# Designing a minibinder against the tetracycline repressor, one mutation at a time

The target is the class D tetracycline repressor protein from *Nitrincola nitratireducens*, and the binder is a 63-residue minibinder. Every structure, gain, loss and tie described here is a computed estimate, not a laboratory measurement.

Target sequence: MMSNQKQHYHHGDLYKSLLDAATKLLREGGVEALSMRKLADRVGVSRMAPYHHFKDKNDLLCAIAEQGFRLQEGCLSECEVLPTAAALKTYVLTYIRFSQEHAETYDLMFGRDIWKTGVPTESLKQVSKVTFKRWLDWIERLQRERVLSADDSA

Starting binder sequence: SDRRRAYEILKAIATSEEQKKKLRRFKYLLKKYEKSGGFDGEAAKEMMLIALEIMLIKVEMQQ

A model of the two together, with the target as the first chain:
């Protein structure tokens, strides 16, 4: 009998399991440790199962990077409703903590494996661009509302 | 562009010498990013961290 902790391989659950395993492989050995075959082996599925969700390794890398931007988008959504210095400080510290604690994902989000030698997906390009624009709109609001004052405190 | 908008915001709030030094680095990276057609992710990464640092310094100065 197979283990109860094999995870159910329902379509949505498999996508999440593949992405989680891929992120762990990336953290353990970088981009070169990541392959569609190793991913399938790690999750315990057929070699063809990952291809139901990811066309190739480039798609997989882009999906990991996109997940990173969507986490930042979620943090931004929680902070941007509050035009306060405290919300800005929380956002900044959360962003920096993410960049350090998930350095492999963070480096992939901006790194050469996607943006120089790979092909960023349209979904990745969209989320990264939209997230930055929303952040910028929020910062402009903080400036207009004098949370980011031009005053020189010296 | 959006990153030029960011530059103008940061320029308005960067009053200390530490912030102004960071702003000069930001402007250099902005030009590099624009030359790439918006695909220089390393420049974008460093620009974001610089922006956050300038803003954090400003908030700390105002407390």
């Amino acid at each position: 009998m197979m283990s109860n902790q094999k995870q159910h391989y329902h379509h949505g659950d498999l996508y999440k399991s593949l992405l989680d395993a891929a992120t762990k492989l990336l953290r353990e050995g970088g981009v070169e440790a990541l392959s569609m075959r190793k991913l399938a082996d790690r999750v315990g599925v057929s070699r063809m199962a990952p291809y139901h969700h990811f066309k190739d390794k480039n798609d997989l890398l882009c999906a990991i990077a996109e997940q990173g931007f969507r986490l930042q988008e979620g943090c931004l959504s929680e902070c941007e409703v509050l035009p306060t210095a405290a919300a800005l400080k929380t956002y900044v510290l959360t962003y920096i903590r993410f960049s350090q604690e998930h350095a492999e994902t963070y480096d992939l989000m901006f790194g050469r494996d996607i943006w120089k030698t790979g092909v960023p997906t349209e979904s990745l390009k969209q989320v990264s661009k939209v997230t930055f624009k929303r952040w910028l709109d929020w910062i402009e609001r903080l400036q207009r509302e004098r949370v980011l004052s031009a005053d020189d405190s010296a | 562009s959006d990153r030029r908008r960011a530059y103008e915001i940061l320029k308005a709030i960067a009053t200390s010498e530490e912030q102004k030094k960071k702003l000069r680095r930001f402007k250099y990276l902005l030009k590099k990013y624009e030359k790439s057609g918006g695909f220089d992710g390393e420049a974008a990464k460093e620009m974001m961290l610089i922006a956050l640092e300038i803003m954090l310094i400003k908030v700390e100065m105002q407390q």

## The first turns of helix 1

Q: Asp2 sits at the start of the binder's helix 1, resting against the target's Phe132 and Leu136. The mutation is Asp2 to Glu. Claim: this mutant and the starting design bind the target about equally. True or false?

A: True; predicted binding is about equal, and the starting design stays as the running best. Glu2 rests on the same two target residues. It carries the same negative charge on a slightly longer side chain, which probably explains why so little changes.

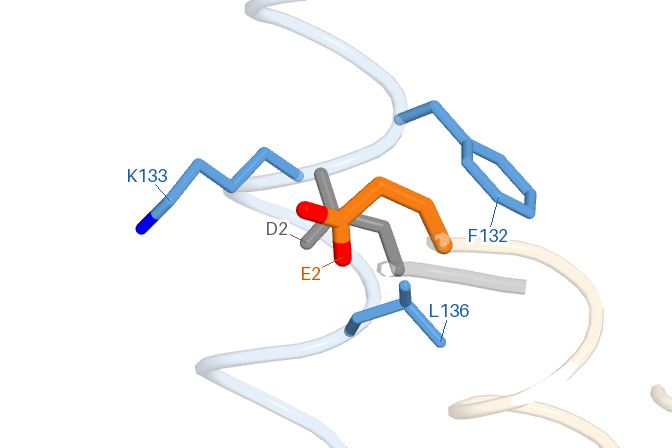
Asp2 to Glu beside the target's Phe132, Lys133 and Leu136, with the old side chain in gray, the new one in orange and the target's residues in blue. These views use one predicted model apiece and draw its polar contacts as dashes; the text counts only contacts that most of the models share.

Q: Two mutations come together next: Arg3 to Phe and Arg5 to Trp. In the running best, Arg3 lies on the target's Phe132, while Arg5 lies on Leu136 and forms salt bridges with Asp137 and Glu140. Tell me if this pair compromises binding.

A: Yes, and by a large margin in the prediction, so neither mutation is kept. Phe3 still covers Phe132, and Trp5 still touches Leu136 and Glu140. The binder's Met48 even picks up Phe132. What disappears is the pair of salt bridges, and an uncharged Trp can't replace them. That is the likely cause, though this mutant alone can't separate the two mutations.

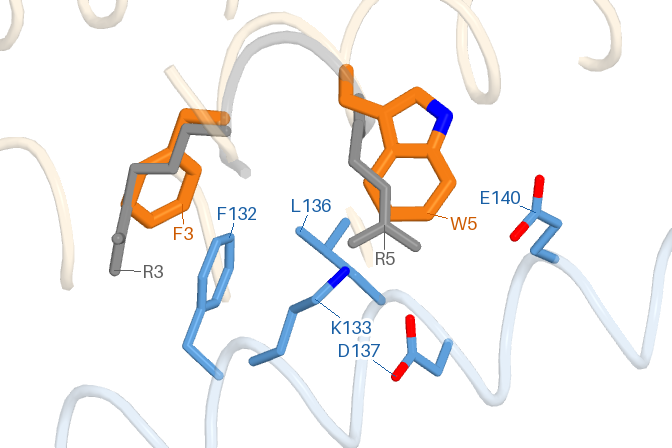
Arg3 to Phe and Arg5 to Trp beside the target's Phe132, Lys133, Leu136, Asp137 and Glu140.

## Facing the target's 147–152 loop

Q: Near the end of the binder's helix 3, Met61 has no lasting contact with the target, while the side chain of Gln62 hydrogen-bonds to the backbone of Val147 and Ser149. The mutations are Met61 to Lys and Gln62 to Thr. Would the pair be a gain or a loss for binding to the target?

A: Neither one, according to the prediction, and the running best is unchanged. Lys61 and Thr62 both lack a stable contact, so the hydrogen bonds from Gln62 vanish without a visible penalty. They probably contribute little here.

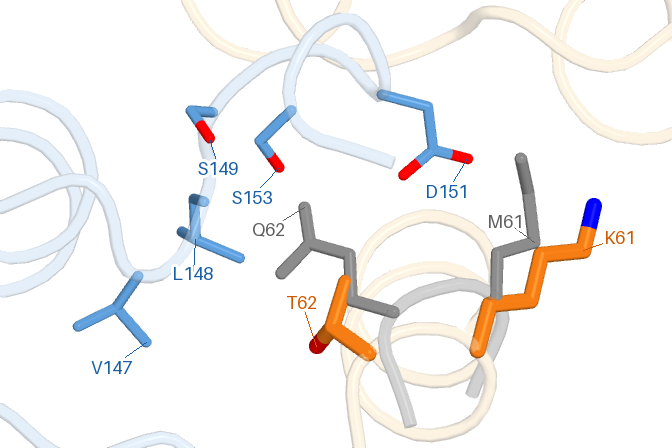
Met61 to Lys and Gln62 to Thr near the target's Val147, Leu148, Ser149, Asp151 and Ser153.

Q: Thr15 is in the loop after helix 1, against the target's Asp152. The mutation is Thr15 to Glu. Claim: the mutant matches the running best in binding. True or false?

A: True; the two are predicted to bind about equally, and Thr15 stays. Glu15 no longer holds on to the target, which makes sense for a negative side chain facing a negative Asp. Losing the contact costs nothing noticeable, so it was probably a minor one.

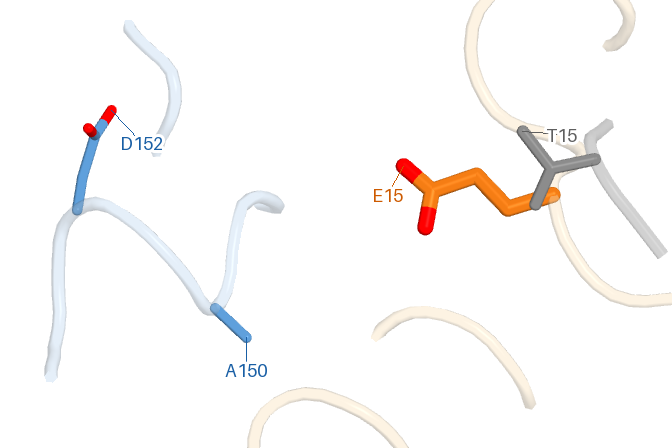
Thr15 to Glu near the target's Ala150 and Asp152.

## Along helix 3

Q: Ala44, on the binder's helix 3, only grazes the target's Phe110. The mutation is Ala44 to Tyr. Does it compromise binding?

A: Yes, predicted binding is worse, and Ala44 stays. Tyr44 does gain contacts, lying against both Phe110 and Phe132 of the target. At the same time, the binder's Arg5 loses its salt bridge with Asp137. That lost charge pairing may outweigh the added aromatic contact, although the model doesn't prove it.

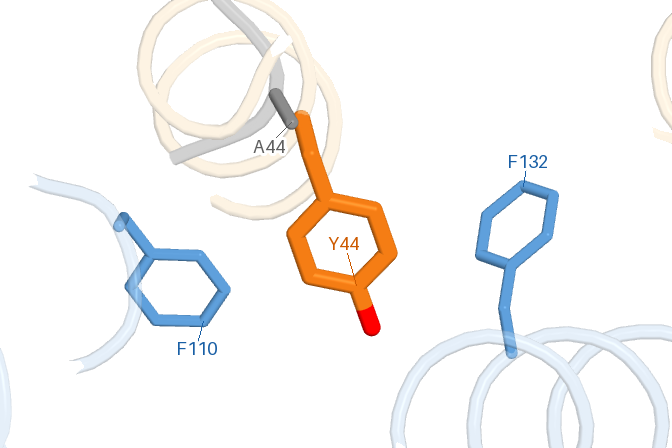
Ala44 to Tyr beside the target's Phe110 and Phe132.

Q: Lys58 lies loosely near the target's Leu148, Ser149 and Ala150, and Gln62 makes the side-chain hydrogen bonds to the backbone of Val147 and Ser149 seen earlier. The mutations are Lys58 to Gly and Gln62 to Glu. A gain or a loss?

A: Neither; the mutant is predicted to bind about as well as the running best, which stays as it is. Gly58 keeps a faint contact with Leu148, and Glu62 a faint one with Val147. With Lys58 so loosely placed to begin with, there was probably little for Gly to lose.

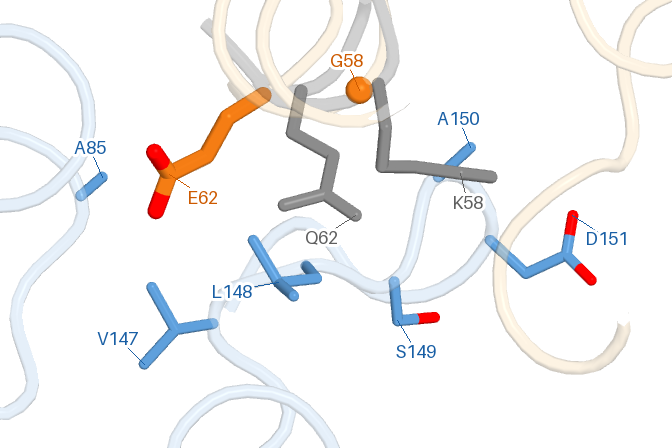
Lys58 to Gly and Gln62 to Glu near the target's Ala85, Val147, Leu148, Ser149, Ala150 and Asp151.

Q: Glu42, near the start of helix 3, lightly touches the target's Phe110. Gln63, the binder's last residue, comes close to the target's Lys89. The mutations are Glu42 to Asp and Gln63 to Lys. Claim: this mutant and the running best bind equally well. True or false?

A: True, or nearly so, in the prediction, and neither mutation is carried forward. Asp42 has no stable contact. Lys63 places a positive charge near the positive Lys89, which could be expected to hurt, yet no penalty appears. The contacts don't explain why.

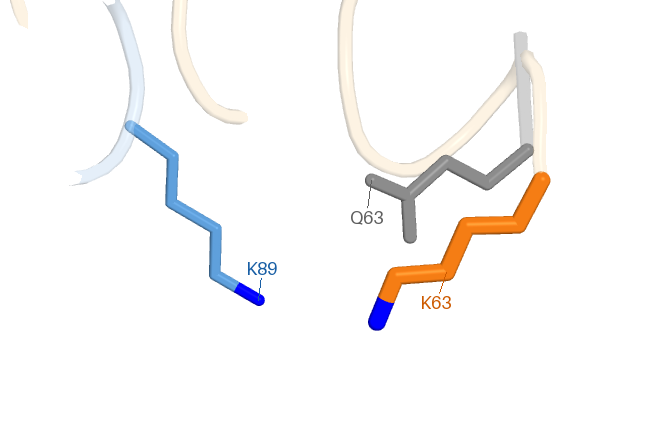
Gln63 to Lys beside the target's Lys89.

## Helix 1 again, and its neighbors

Q: Ile9, on helix 1, lies against the target's Ile139 and Glu140, and Lys58 keeps its loose place by the 148–150 stretch. The mutations are Ile9 to Thr and Lys58 to Glu. Tell me if they compromise binding.

A: No, predicted binding is intact, but it isn't improved either, so the running best stands. Thr9 hydrogen-bonds to Glu140, and Glu58 hydrogen-bonds to Ser149. Ala12 also forms a backbone-to-backbone hydrogen bond with Asp151. Against that, Asp2 loses Leu136 and Met55 loses Leu148. The new polar contacts may roughly offset the lost greasy ones.

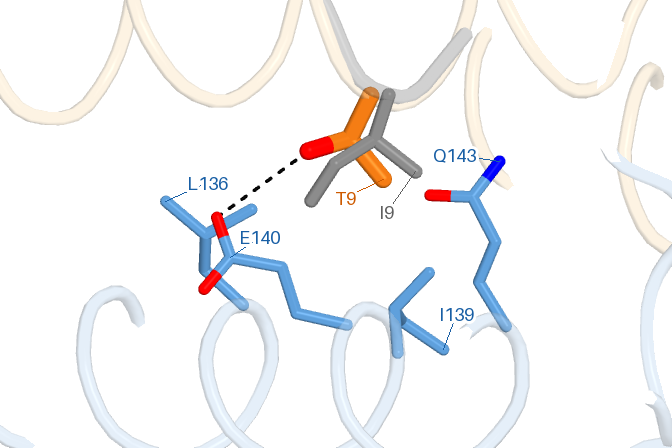
Ile9 to Thr beside the target's Leu136, Ile139, Glu140 and Gln143.

Q: Arg3 returns, still resting on the target's Phe132, this time with a single mutation: Arg3 to Ile. Would it be a gain or a loss for binding?

A: Neither one, by the prediction, and Arg3 remains. Ile3 only brushes Phe132. The positive charge at this position seems unnecessary, which fits the absence of any salt bridge from Arg3.

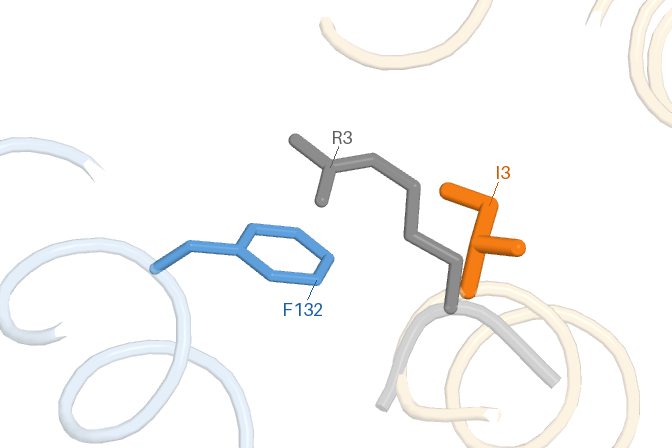
Arg3 to Ile beside the target's Phe132.

Q: Arg5 is again paired with Asp137 and Glu140 while lying on Leu136, and Ala51, on helix 3, sits against the target's Trp135. The mutations are Arg5 to Trp and Ala51 to Leu. Claim: the mutant and the running best bind about equally. True or false?

A: False; the mutant is predicted to bind far worse, and both original residues stay. Leu51 still contacts Trp135, and Trp5 still contacts Leu136 and Glu140, but the salt bridges are gone. Trp5 has now appeared in two sharply weakened mutants with different partners. This makes it the prime suspect, though it has never been tried alone.

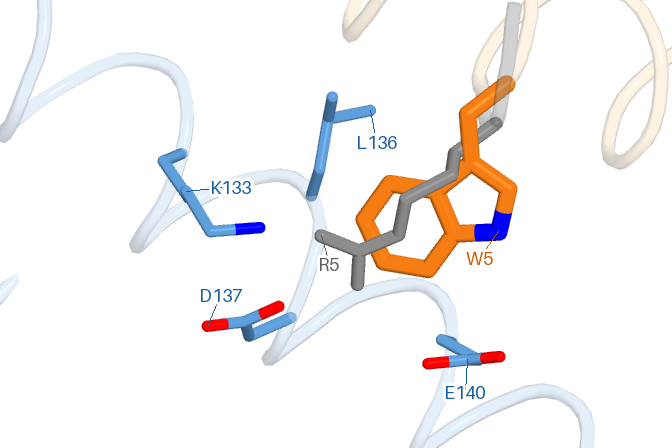
Arg5 to Trp beside the target's Lys133, Leu136, Asp137 and Glu140.

Q: Thr15, in the loop by the target's Asp152, is changed again: Thr15 to Asn. Does binding suffer?

A: No, it is predicted to hold at about the same level, and the running best is unchanged. Asn15, like Glu15 before it, has no stable contact. A neutral and a negative replacement give the same result, which suggests that this loop position matters little.

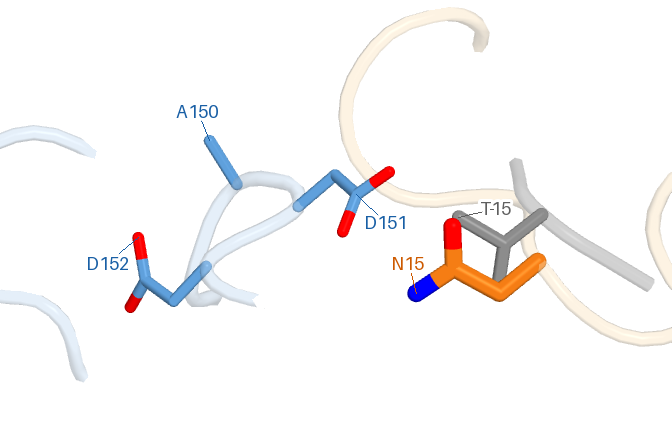
Thr15 to Asn near the target's Ala150, Asp151 and Asp152.

Q: Arg3 lies on Phe132, and Ala12, farther along helix 1, just reaches the target's Gln143 and Ala150. The mutations are Arg3 to Leu and Ala12 to Lys. A gain or a loss for binding?

A: Neither, in the prediction, so both are set aside. Leu3 covers Phe132 as Arg3 did, and the longer Lys12 makes a fuller contact with Gln143. That extra contact brings no visible benefit, and the model doesn't show why.

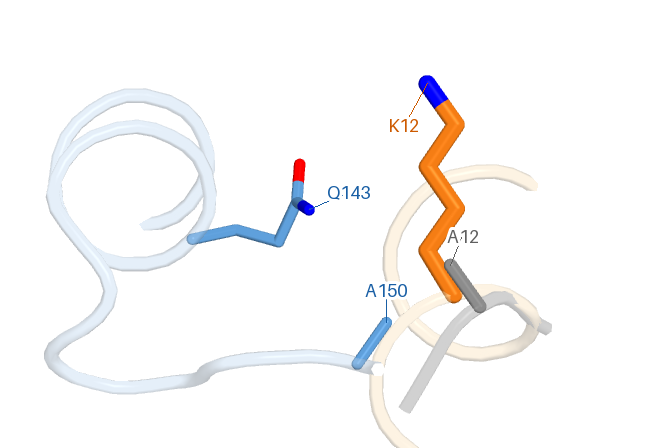
Ala12 to Lys beside the target's Gln143 and Ala150.

## The middle of helix 1

Q: Ala6 lightly touches the target's Phe132 and Leu136, while Ile9 lies on Ile139 and Glu140. The mutations are Ala6 to Leu and Ile9 to Thr. Claim: this mutant and the running best bind the target about equally. True or false?

A: False; the mutant is predicted to bind better. Both mutations are carried forward in a new running best. Leu6 now sits firmly against Phe132, Trp135 and Leu136, while Thr9 has only light contacts with Ile139, Glu140 and Gln143. Ala51 loses its contact with Trp135. A larger greasy side chain suits this greasy patch, so Leu6 is the likelier source of the gain, but the pair was never split.

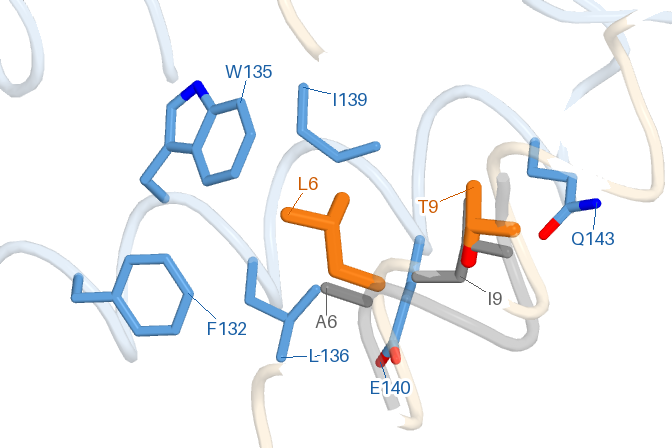
Ala6 to Leu and Ile9 to Thr beside the target's Phe132, Trp135, Leu136, Ile139, Glu140 and Gln143.

Q: In the new running best, Thr9 has those light contacts and Ile13 lies against the target's Leu148. The mutations are Thr9 to Pro and Ile13 to Lys. Tell me if they compromise binding.

A: Yes, severely, according to the prediction, and the running best keeps Thr9 and Ile13. The model can't place this mutant reliably on the target, so there are no new contacts to interpret. Pro tends to disrupt helices, and Lys puts a charge where a greasy side chain met Leu148. Either could be responsible.

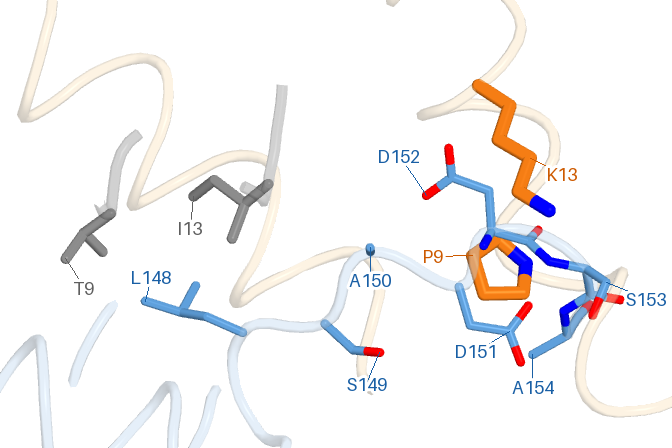
Thr9 to Pro and Ile13 to Lys, laid onto the earlier design's pose, near the target's Leu148 to Ala154.

## Helix 3, from Phe110 to the 147–150 loop

Q: Lys45 lies on the target's Tyr106 and Phe110 and forms a salt bridge with Asp107. The mutation is Lys45 to Arg. Would it be a gain or a loss?

A: A gain in predicted binding, and Arg45 joins the running best. It keeps all three of the old contacts. Elsewhere, Thr9 now hydrogen-bonds to Gln143, and Phe39 lies against Trp115. Arg has a broad, flat charged group that suits a site with two aromatic rings and an acid, which is a plausible reason for the improvement.

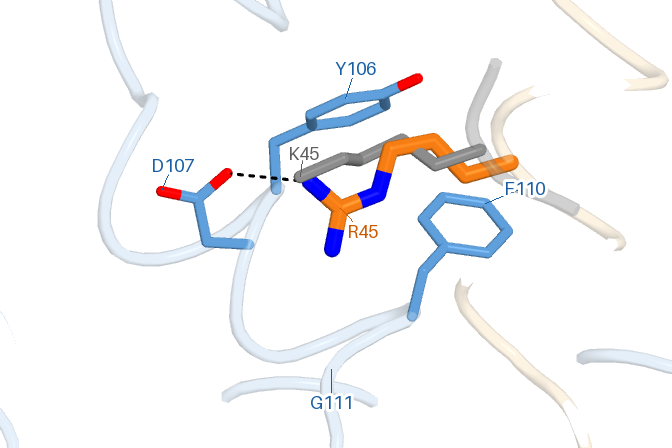
Lys45 to Arg beside the target's Tyr106, Asp107, Phe110 and Gly111.

Q: Ala12 still barely reaches Gln143 and Ala150. The side chain of Lys58 now hydrogen-bonds to the backbone of Ser149 and rests on that residue. The mutations are Ala12 to Ser and Lys58 to His. Claim: the mutant only equals the running best. True or false?

A: False; it is predicted to bind better, and both mutations are kept in the new running best. Ser12 hydrogen-bonds to Gln143. The His58 side chain hydrogen-bonds to the backbone of both Val147 and Ser149 and lies against Leu148 and Ser149. Ile13, Met48 and Met55 also gain contacts, while Leu52 and Leu56 lose some. The added polar contacts probably help, but the two mutations can't be ranked.

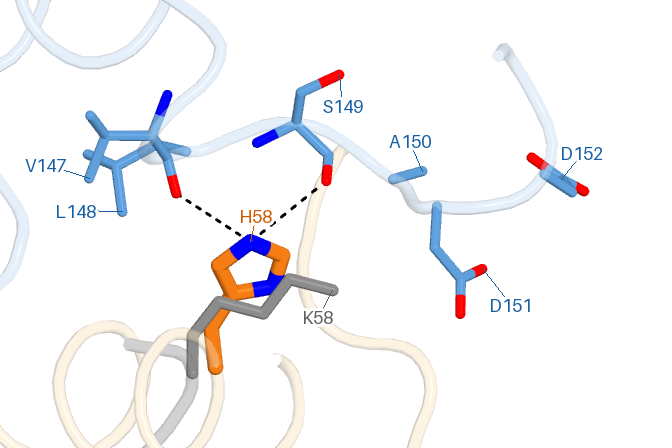
Lys58 to His beside the target's Val147, Leu148, Ser149, Ala150, Asp151 and Asp152.

Q: In this running best, Glu42 shares a backbone-to-backbone hydrogen bond with the target's Phe110 and lies against Arg112. The mutation is Glu42 to Thr. Does it compromise binding?

A: Yes, predicted binding is worse, and Glu42 stays. Thr42 only grazes Phe110. Phe39 loses Pro120 and Met48 loses Tyr91, although Leu52 and Leu56 regain contacts with Trp135, Lys89 and Val92. Thr lacks the negative charge that suits the positive Arg112, which may be part of the cost. Asp42, which kept that charge, was neutral alongside Gln63 to Lys.

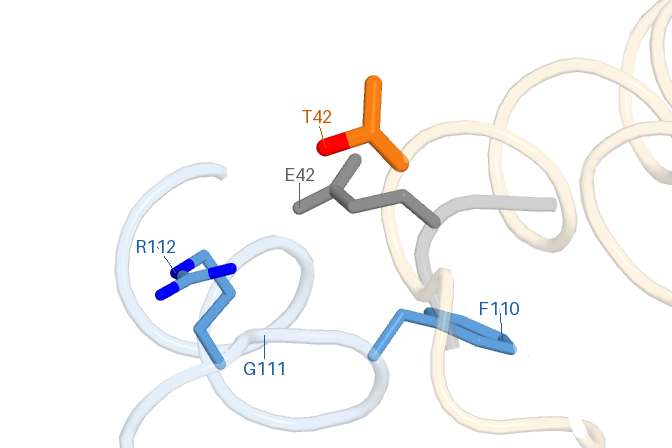
Glu42 to Thr beside the target's Phe110, Gly111 and Arg112.

## The final design

The overall best is the running best that Glu42 to Thr failed to improve. It carries five mutations: Ala6 to Leu, Ile9 to Thr, Ala12 to Ser, Lys45 to Arg and Lys58 to His. It is predicted to bind far better than the starting design, with a confidently modelled interface.

Final binder sequence: SDRRRLYETLKSIATSEEQKKKLRRFKYLLKKYEKSGGFDGEAAREMMLIALEIMLIHVEMQQ

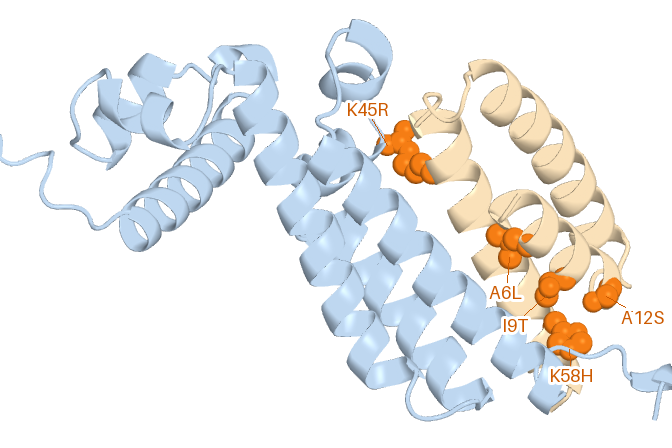
The whole final complex, with the target in pale blue, the binder in pale orange and the side chains that differ from the start shown as orange spheres.

## What this target wants from a binder

The predictions favor a binder that covers the target's greasy surface and meets its charged residues with opposite charges. On helix 1, position 6 appears to want a sizeable greasy side chain against Phe132, Trp135 and Leu136. Position 5 is best left as Arg, paired with Asp137 and Glu140; both mutants with Trp there fell sharply, though never with Trp alone. Positions 9 and 12 accept small polar residues near Gln143. Position 13 holds a greasy contact with Leu148, and the combination of Pro9 and Lys13 is one to avoid.

On helix 3, position 45 favors Arg over Lys beside Tyr106, Asp107 and Phe110, the clearest lesson here because that mutation was tested alone. Position 42 favors an acid near Arg112 over Thr. Position 44 favors staying small, since Tyr was predicted to weaken binding despite its new contacts. Position 58 tolerates several residues, and His, tested together with Ser12, belongs to the best predicted design. Between these positions, Met48, Leu49, Leu52 and Met55 form a greasy stripe against target residues such as Tyr91, Tyr95 and Trp135; none of the four was mutated, so their importance is inferred from contacts alone.

Positions 2, 3, 15 and 62 look forgiving: the changes tried there were neutral, apart from Phe3, which was tested only alongside Trp5. Extra contact is also no guarantee of a gain, as Tyr44 and Lys12 both show.